# Nanobody designs against a nuclear transport factor 2 family protein

The target was a nuclear transport factor 2 family protein from Rhodobacterales.

Target sequence: MTVLGPLARQVAEMEAALGQQEWGRAAEFLSPDIRYVVGGQEPRYGIAGIRDYMAAQSAVVEWVGHDLLASVETADMVVIEVISRFCRVSDRRPLALPCTDIYRFGDGVIRDWRVYADLAAIGLGRPE

Starting nanobody: QVQLQESGGGLVQPGGSLRLSCAASGFSISGLVLRWYRQAPGEEREFVAFISGSGDRTNYADSVKGRFTISRDNGKNTLYLQMNSLKPEDTAVYFCVATDKYGDTSWGQGTQVTVSS

Predicted structure:
Amino acid sequence: MTVLGPLARQVAEMEAALGQQEWGRAAEFLSPDIRYVVGGQEPRYGIAGIRDYMAAQSAVVEWVGHDLLASVETADMVVIEVISRFCRVSDRRPLALPCTDIYRFGDGVIRDWRVYADLAAIGLGRPE
Amino acid sequence: QVQLQESGGGLVQPGGSLRLSCAASGFSISGLVLRWYRQAPGEEREFVAFISGSGDRTNYADSVKGRFTISRDNGKNTLYLQMNSLKPEDTAVYFCVATDKYGDTSWGQGTQVTVSS
Repeated sequence: MTVLGPLARQVAEMEAALGQQEWGRAAEFLSPDIRYVVGGQEPRYGIAGIRDYMAAQSAVVEWVGHDLLASVETADMVVIEVISRFCRVSDRRPLALPCTDIYRFGDGVIRDWRVYADLAAIGLGRPE
Repeated sequence: QVQLQESGGGLVQPGGSLRLSCAASGFSISGLVLRWYRQAPGEEREFVAFISGSGDRTNYADSVKGRFTISRDNGKNTLYLQMNSLKPEDTAVYFCVATDKYGDTSWGQGTQVTVSS
């Protein structure tokens, strides 16, 4: 069982709010101009950028939770290793995806969020 | 229509005080995260202060800690910034910022604060 430091606890609260689409609550932990990068895609900016990406993701897979594997925290950075669990929308198949998330803090909130995962494994991230 | 309108800016001597107000219309600020940012000429917007939806968490840029106080009055649908011990480097346009329950962020039009002898 991994004991979370104070920044990782803020990340966990932010992720719980996002999972419930409680954007006002999630905003407590996010810079309004947050930089959000998923794999090698172009950066998205702002809370609306995160919302729009998650809306697009939800058309393919429904996020149902995650298993925390590891958490590493410095004074201003959190690295979270998880197994993300999804249900594929088209056929309700459960999917599991190893992910690494890197969060960088500034002014007491998350300013930069990067996601590293093999998105093609769950039907996302295929460039055209 | 969601709107944020700042007021209370002006010209003040170094060491003086000002209180900025940000009135919200078209939505309730209750439960929403509210922030102040500022922008000096030729500079990028800079974080000043944050207050949580419940009002029990606040945070400040290091440059203003101990001098500025953010507060909210949900009954008047208004955000405040009390600025004390003002310095010339506090000269900027000050903006209030709100993020609603849908993740949409709104910025006010700004109010000019000038600290000069």

All structures and binding outcomes here were predicted computationally, not measured.

## The CDR loops and the target's helices

The first design combined Thr99Pro, Tyr102Ser and Gly103Ser in CDR3 (numbered sequentially along the chain). Thr99 had rested against target Ala27, the Tyr102 backbone had hydrogen-bonded to target Arg51, and Gly103 had grazed target Trp23, Ile47, Ala48 and Arg51. Predicted affinity fell sharply, and the starting nanobody remained the current lead. No reliable binding arrangement emerged, possibly because proline and the loss of glycine changed the shapes open to the loop.

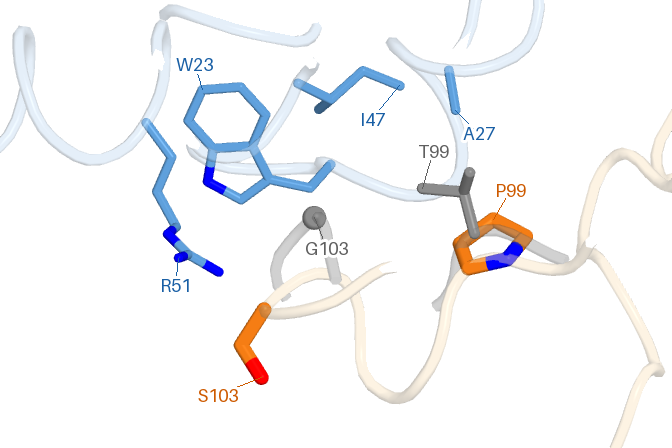
Gly103Ser and Thr99Pro overlaid on the lead's pose, with old side chains gray, new ones orange, and target Trp23, Ala27, Ile47 and Arg51 blue. Dashes in these pictures mark polar contacts in a single prediction; some don't hold up in repeat predictions, and the text doesn't count them.

Val33Arg, Arg35Met and Arg57Tyr came next. Val33 had lain against target Ala27 and Glu28, and Arg35 had hydrogen-bonded to the target backbone at Ala27 and Leu30 while touching Pro32. Arg57 had formed a salt bridge with target Glu28 and contacted Phe29. The result was a large predicted loss. The nanobody could not be placed with confidence, perhaps because methionine cannot donate arginine's side-chain hydrogen bonds and tyrosine lacks its charge.

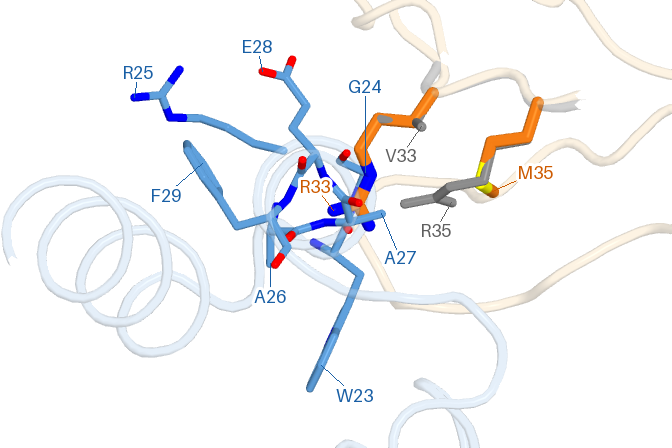
Val33Arg and Arg35Met overlaid on the lead's pose, beside target Trp23 through Phe29.

Arg35Val, Ser52His and Lys101Tyr changed the backbone-binding arginine and two lightly engaged residues, Ser52 near target Glu28 and Lys101 near target Trp23 and Gly24. This design was expected to be a much weaker binder. Its position was uncertain, but valine, short and nonpolar, could not have reproduced the arginine's hydrogen bonds.

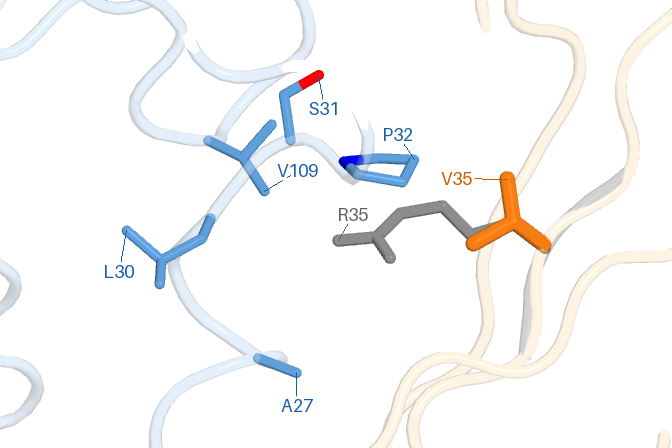
Arg35Val overlaid on the lead's pose, near target Ala27, Leu30 and Pro32.

Val33Ile, Ser52Thr and Arg57Thr altered three neighbors of target Glu28, which had met it through packing, a glancing contact and a salt bridge, respectively. Predicted affinity decreased steeply, and no dependable complex was obtained. Losing the charge pair was a plausible cause, although the extra bulk at binder positions 33 and 52 may have contributed.

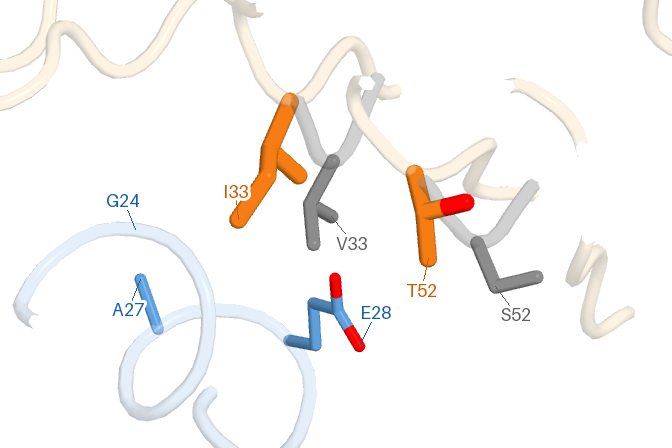
Val33Ile and Ser52Thr with target Gly24, Ala27 and Glu28.

## The rim and CDR3

Ser28Thr and Ser30Ile in CDR1 were combined with Lys101Glu. Neither binder serine had held a lasting contact, and Lys101 had only brushed target Trp23 and Gly24. A predicted loss followed. Glu101 brushed the same target residues and the CDR1 positions stayed unengaged, so the contacts did not explain the decrease.

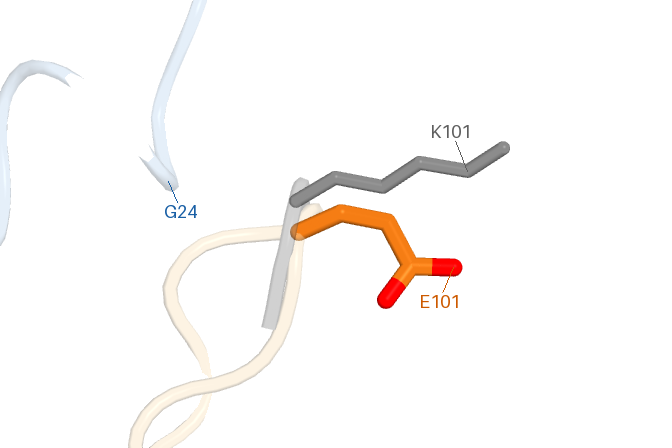
Lys101Glu beside target Gly24.

Another design carried Tyr102Arg, Gly103Ala and Thr105Phe. Tyr102 had bonded to target Arg51 through its backbone, Gly103 had sat loosely by the target's Trp23 and Ile47 patch, and Thr105 had skimmed target Pro32 and Ile47. The predicted loss was large, leaving no trustworthy view of the new contacts. Arg102 might have been repelled by target Arg51, but the three mutations could not be separated.

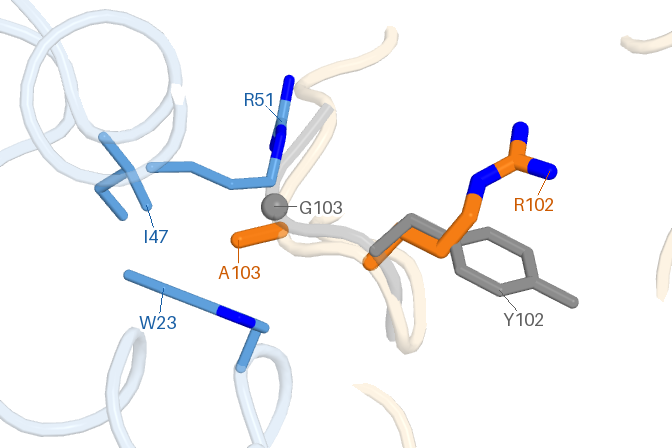
Gly103Ala and Tyr102Arg with target Trp23, Ile47 and Arg51.

## Polar contacts around target Glu28 and Arg51

Arg35Val, Arg57Met and Thr105Tyr replaced the arginine bonded to the target backbone, the arginine paired with target Glu28, and a threonine at the edge of target Pro32. Predicted affinity dropped far below that of the current lead. No clear binding mode remained, probably because neither arginine's replacement had a charged or hydrogen-bond-donating side chain.

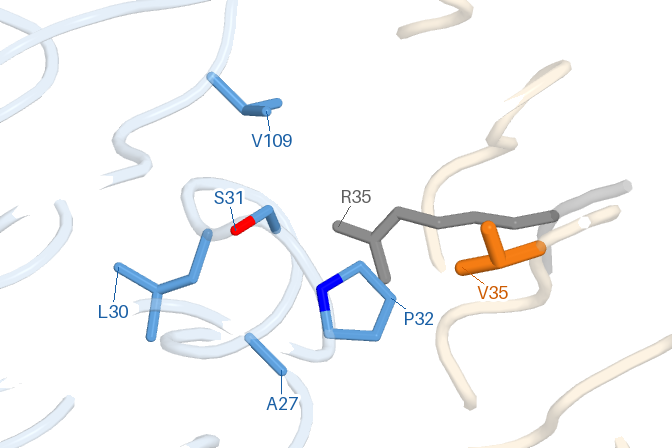
Arg35Val with target Ala27, Leu30, Ser31, Pro32 and Val109.

Val33Ser, Phe50Asp and Ser52Tyr were tried together. Val33 and Phe50 had both pressed against target Glu28, which Ser52 had only just reached. The design was expected to bind much more weakly, and its placement was unresolved. Aspartate would have put a negative charge near the target glutamate, making repulsion one reasonable explanation.

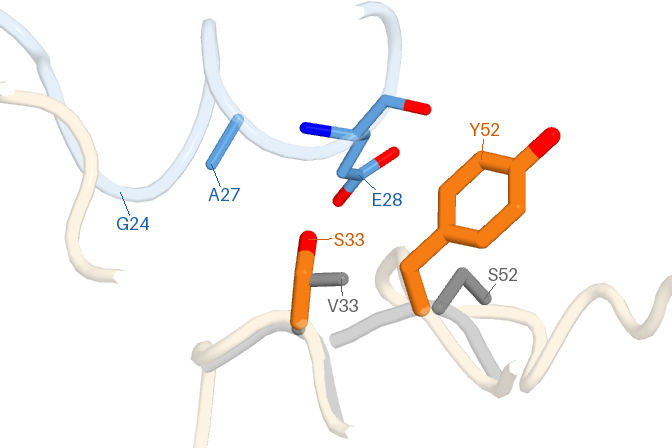
Val33Ser and Ser52Tyr overlaid on the lead's pose, near target Gly24, Ala27 and Glu28.

The next mutations were Phe50Gln, Tyr102Asn and Asp104Glu. Phe50 had leaned on target Glu28, while the Tyr102 backbone and the Asp104 side chain had both held target Arg51. Predicted affinity increased, and this design became the current lead, carrying all three mutations forward.

Gln50 now hydrogen-bonded to the backbone of target Glu28. Asn102 kept the backbone bond to target Arg51, showing that it needed no aromatic ring, and Glu104 kept the salt bridge. The glutamine amide may have suited this polar spot better than a phenyl ring, and the longer glutamate may have reached its partner more easily, but no mutation was tested alone.

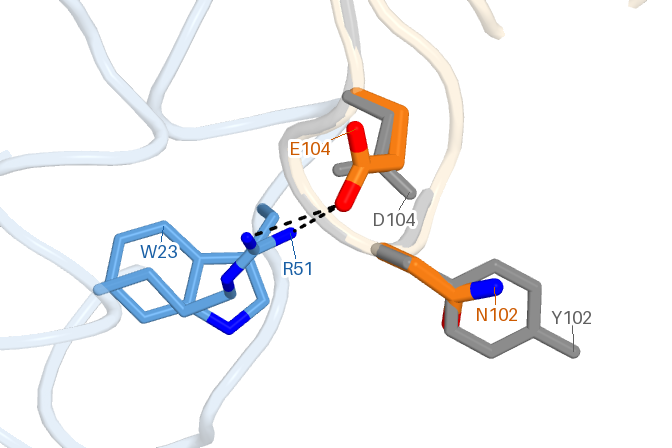
Tyr102Asn and Asp104Glu with target Trp23 and Arg51.

## CDR2 and its neighbors

Ser52Tyr, Gly53Tyr and Val97Arg were then introduced. In the current lead, Ser52 had grazed target Glu28, the Gly53 backbone had hydrogen-bonded to it, and Val97 had made no consistent contact. There was a large predicted loss, with no credible bound structure. Two adjacent tyrosines may have crowded the target helix, or the new charge at binder position 97 may have been poorly accommodated.

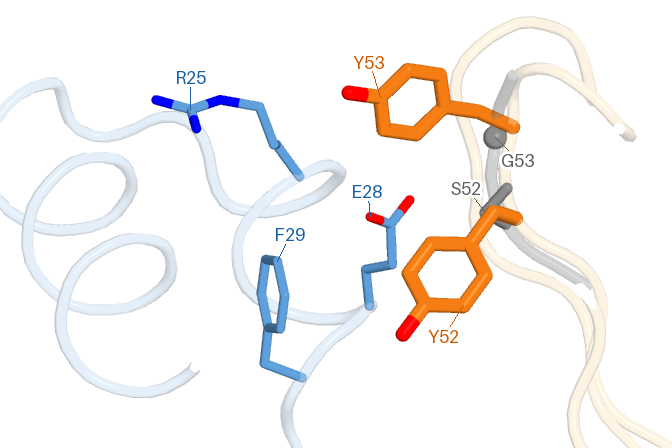
Ser52Tyr and Gly53Tyr overlaid on the lead's pose, near target Arg25, Glu28 and Phe29.

Val33Ile, Ser52Ile and Gly103Ser each added volume. Val33 had contacted target Ala27 and Glu28, whereas Ser52 had made only faint contact with target Glu28, as had Gly103 with the patch around target Trp23. A much weaker binder was predicted, and it had no well-defined position. Both designs containing Val33Ile had fared badly, which suggested limited room there, although both also placed a branched residue at binder position 52.

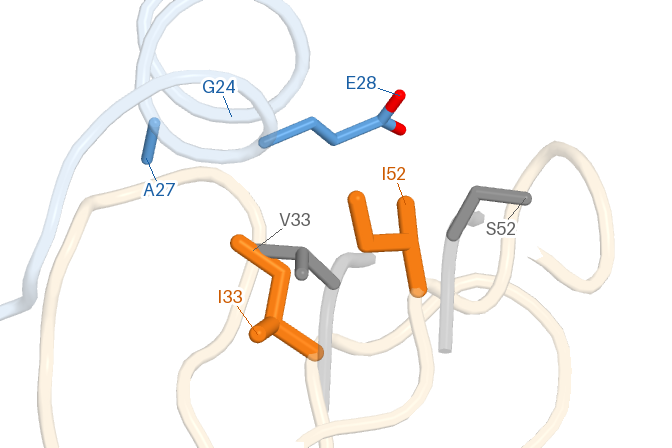
Val33Ile and Ser52Ile with target Gly24, Ala27 and Glu28.

Arg57Tyr, Val97Phe and Glu104Ser followed. In the current lead, Arg57 had bridged to both Glu13 and Glu28 of the target and touched its Phe29. Glu104 had paired with target Arg51, and Val97 had lacked a regular partner. Predicted affinity decreased greatly. The new contacts could not be established, but removing salt bridges from two separate loops was a likely cause.

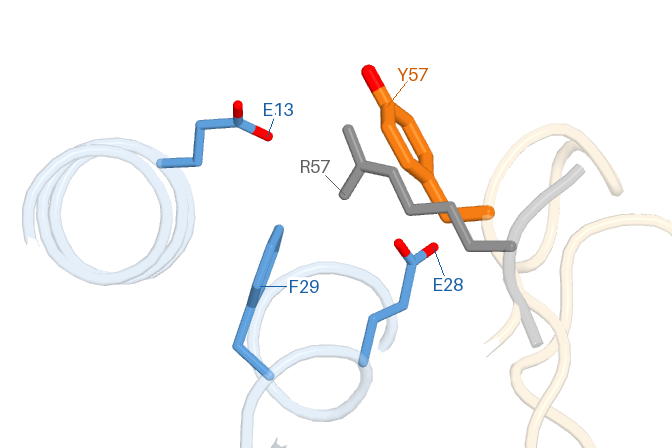
Arg57Tyr with target Glu13, Glu28 and Phe29.

## The target backbone from Ala27 to Pro32

Val33His, Arg35Pro and Ser52Phe changed the valine lying on target Ala27 and Glu28, the arginine bonded to the backbone of target Ala27 and Leu30, and the serine skirting target Glu28. The outcome was a predicted loss.

His33 and Phe52 both lay against target Glu28, and binder Trp107 gained a contact with target Pro32. However, His33 missed target Ala27, and Pro35 held no stable contact. The added packing apparently did not make up for the missing hydrogen bonds. Still, a modelled complex survived, so rings at binder positions 33 and 52 could fit in at least this setting.

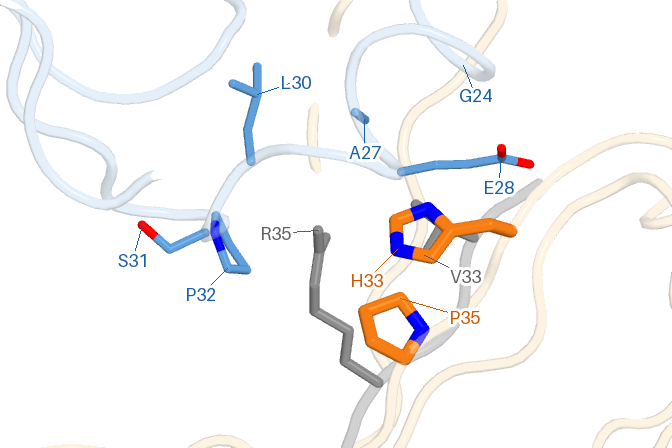
Val33His and Arg35Pro with target Ala27, Glu28, Leu30 and Pro32.

Arg35Leu, Arg57Lys and Asn102Asp involved three polar contacts: Arg35 with the target backbone, Arg57 with target Glu13 and Glu28, and the Asn102 backbone with target Arg51. The design was expected to be a far weaker binder and could not be reliably positioned. Lysine preserved the positive charge, so leucine's inability to replace the hydrogen bonds was a likely factor, though lysine's shorter reach may also have mattered.

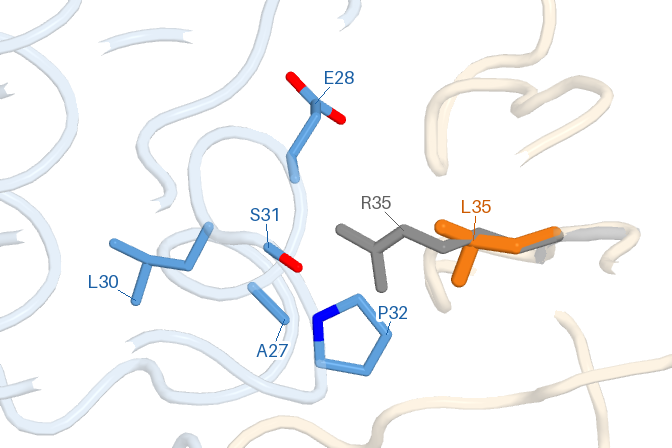
Arg35Leu overlaid on the lead's pose, near target Ala27, Glu28, Leu30 and Pro32.

Arg35Phe, Arg57Pro and Glu104Arg exchanged the same two arginines along with the acidic partner of target Arg51. Predicted affinity fell heavily, and no convincing complex formed. The design had presumably lost both arginines' polar contacts while setting one positive charge against another.

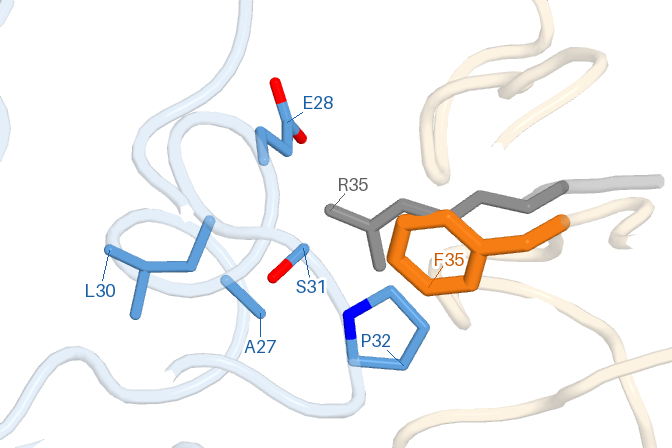
Arg35Phe with target Ala27, Glu28, Leu30 and Pro32.

## Small side chains facing the helices

Val33Ala, Gly53Pro and Gly103Ala were made together. Val33 had rested on target Ala27 and Glu28, the Gly53 backbone had bonded to target Glu28, and Gly103 had lightly touched target Trp23, Ile47, Ala48 and Arg51. The result was a predicted gain, and the design became the current lead.

Ala103 settled against target Trp23, Ile47 and Arg51. Ala33 retained only the contact with target Glu28, while Pro53 lost the hydrogen bond and just brushed target Gly24 and Glu28. Elsewhere, Arg35 added a bond to the backbone of target Glu28, and Trp107 met target Pro32.

The Ala103 methyl group may have filled a small gap, Ala33 may have allowed a closer approach, and proline may have stiffened CDR2. None could be credited alone. Gly103Ala had earlier been part of a large predicted loss alongside Tyr102Arg and Thr105Phe, a reminder that a combination's outcome need not apply to each of its members.

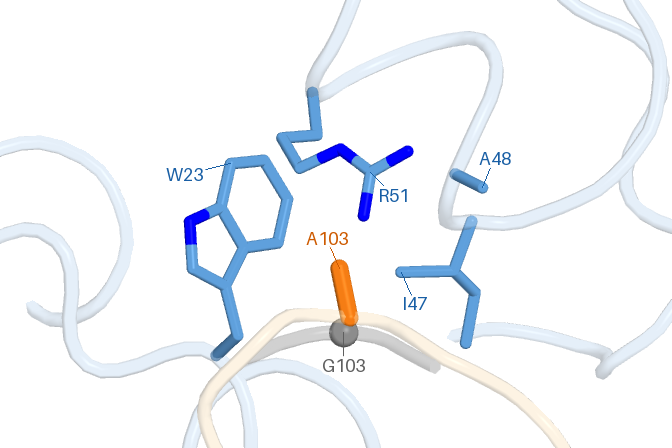
Gly103Ala with target Trp23, Ile47, Ala48 and Arg51.

## The whole interface

This last design was the best overall and was expected to be a much stronger binder than the starting nanobody. It carried Val33Ala, Phe50Gln, Gly53Pro, Tyr102Asn, Gly103Ala and Asp104Glu.

Final nanobody: QVQLQESGGGLVQPGGSLRLSCAASGFSISGLALRWYRQAPGEEREFVAQISPSGDRTNYADSVKGRFTISRDNGKNTLYLQMNSLKPEDTAVYFCVATDKNAETSWGQGTQVTVSS

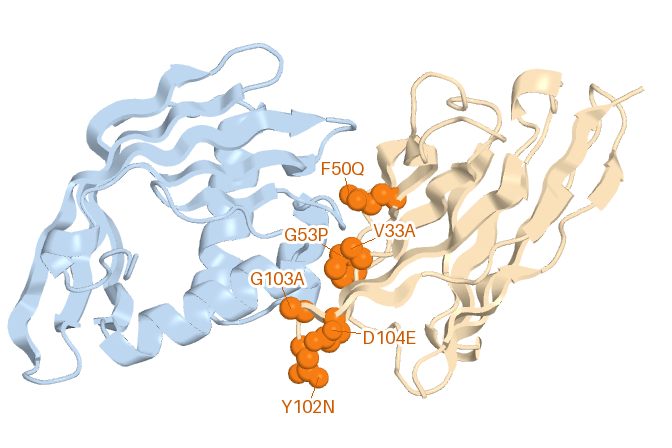
The final complex, with the target pale blue, the binder pale orange, and side chains that differ from the start as orange spheres.

The predictions favored a binder that offered hydrogen bonds to the target's exposed backbone: Arg35 to target Ala27, Glu28 and Leu30, Gln50 to target Glu28, and Asn59 to target Asp107. They also favored complementary charges, with Arg57 facing target Glu28 and an acid at position 104 facing target Arg51, which the binder backbone at 102 also held.

Around these polar contacts, the preferred design had small alanines at 33 and 103, serine at 52 and proline at 53. Binder Tyr37, Val97 and Trp107 gave target Pro32 a hydrophobic surface, Thr99 met target Ala27 and Ile47, and binder Phe47 lay against target Asp107. Binder positions 37, 47, 59 and 107 were never varied, so their preferences remained untested.

The predictions disfavored every design that replaced Arg35 or Arg57, removed the acid at 104, enlarged Ser52, or put anything bigger than valine at 33. Because mutations always came in threes, these were trends across combinations. Overall, the predictions favored keeping both arginines and the charge pairs while refining the fit around them.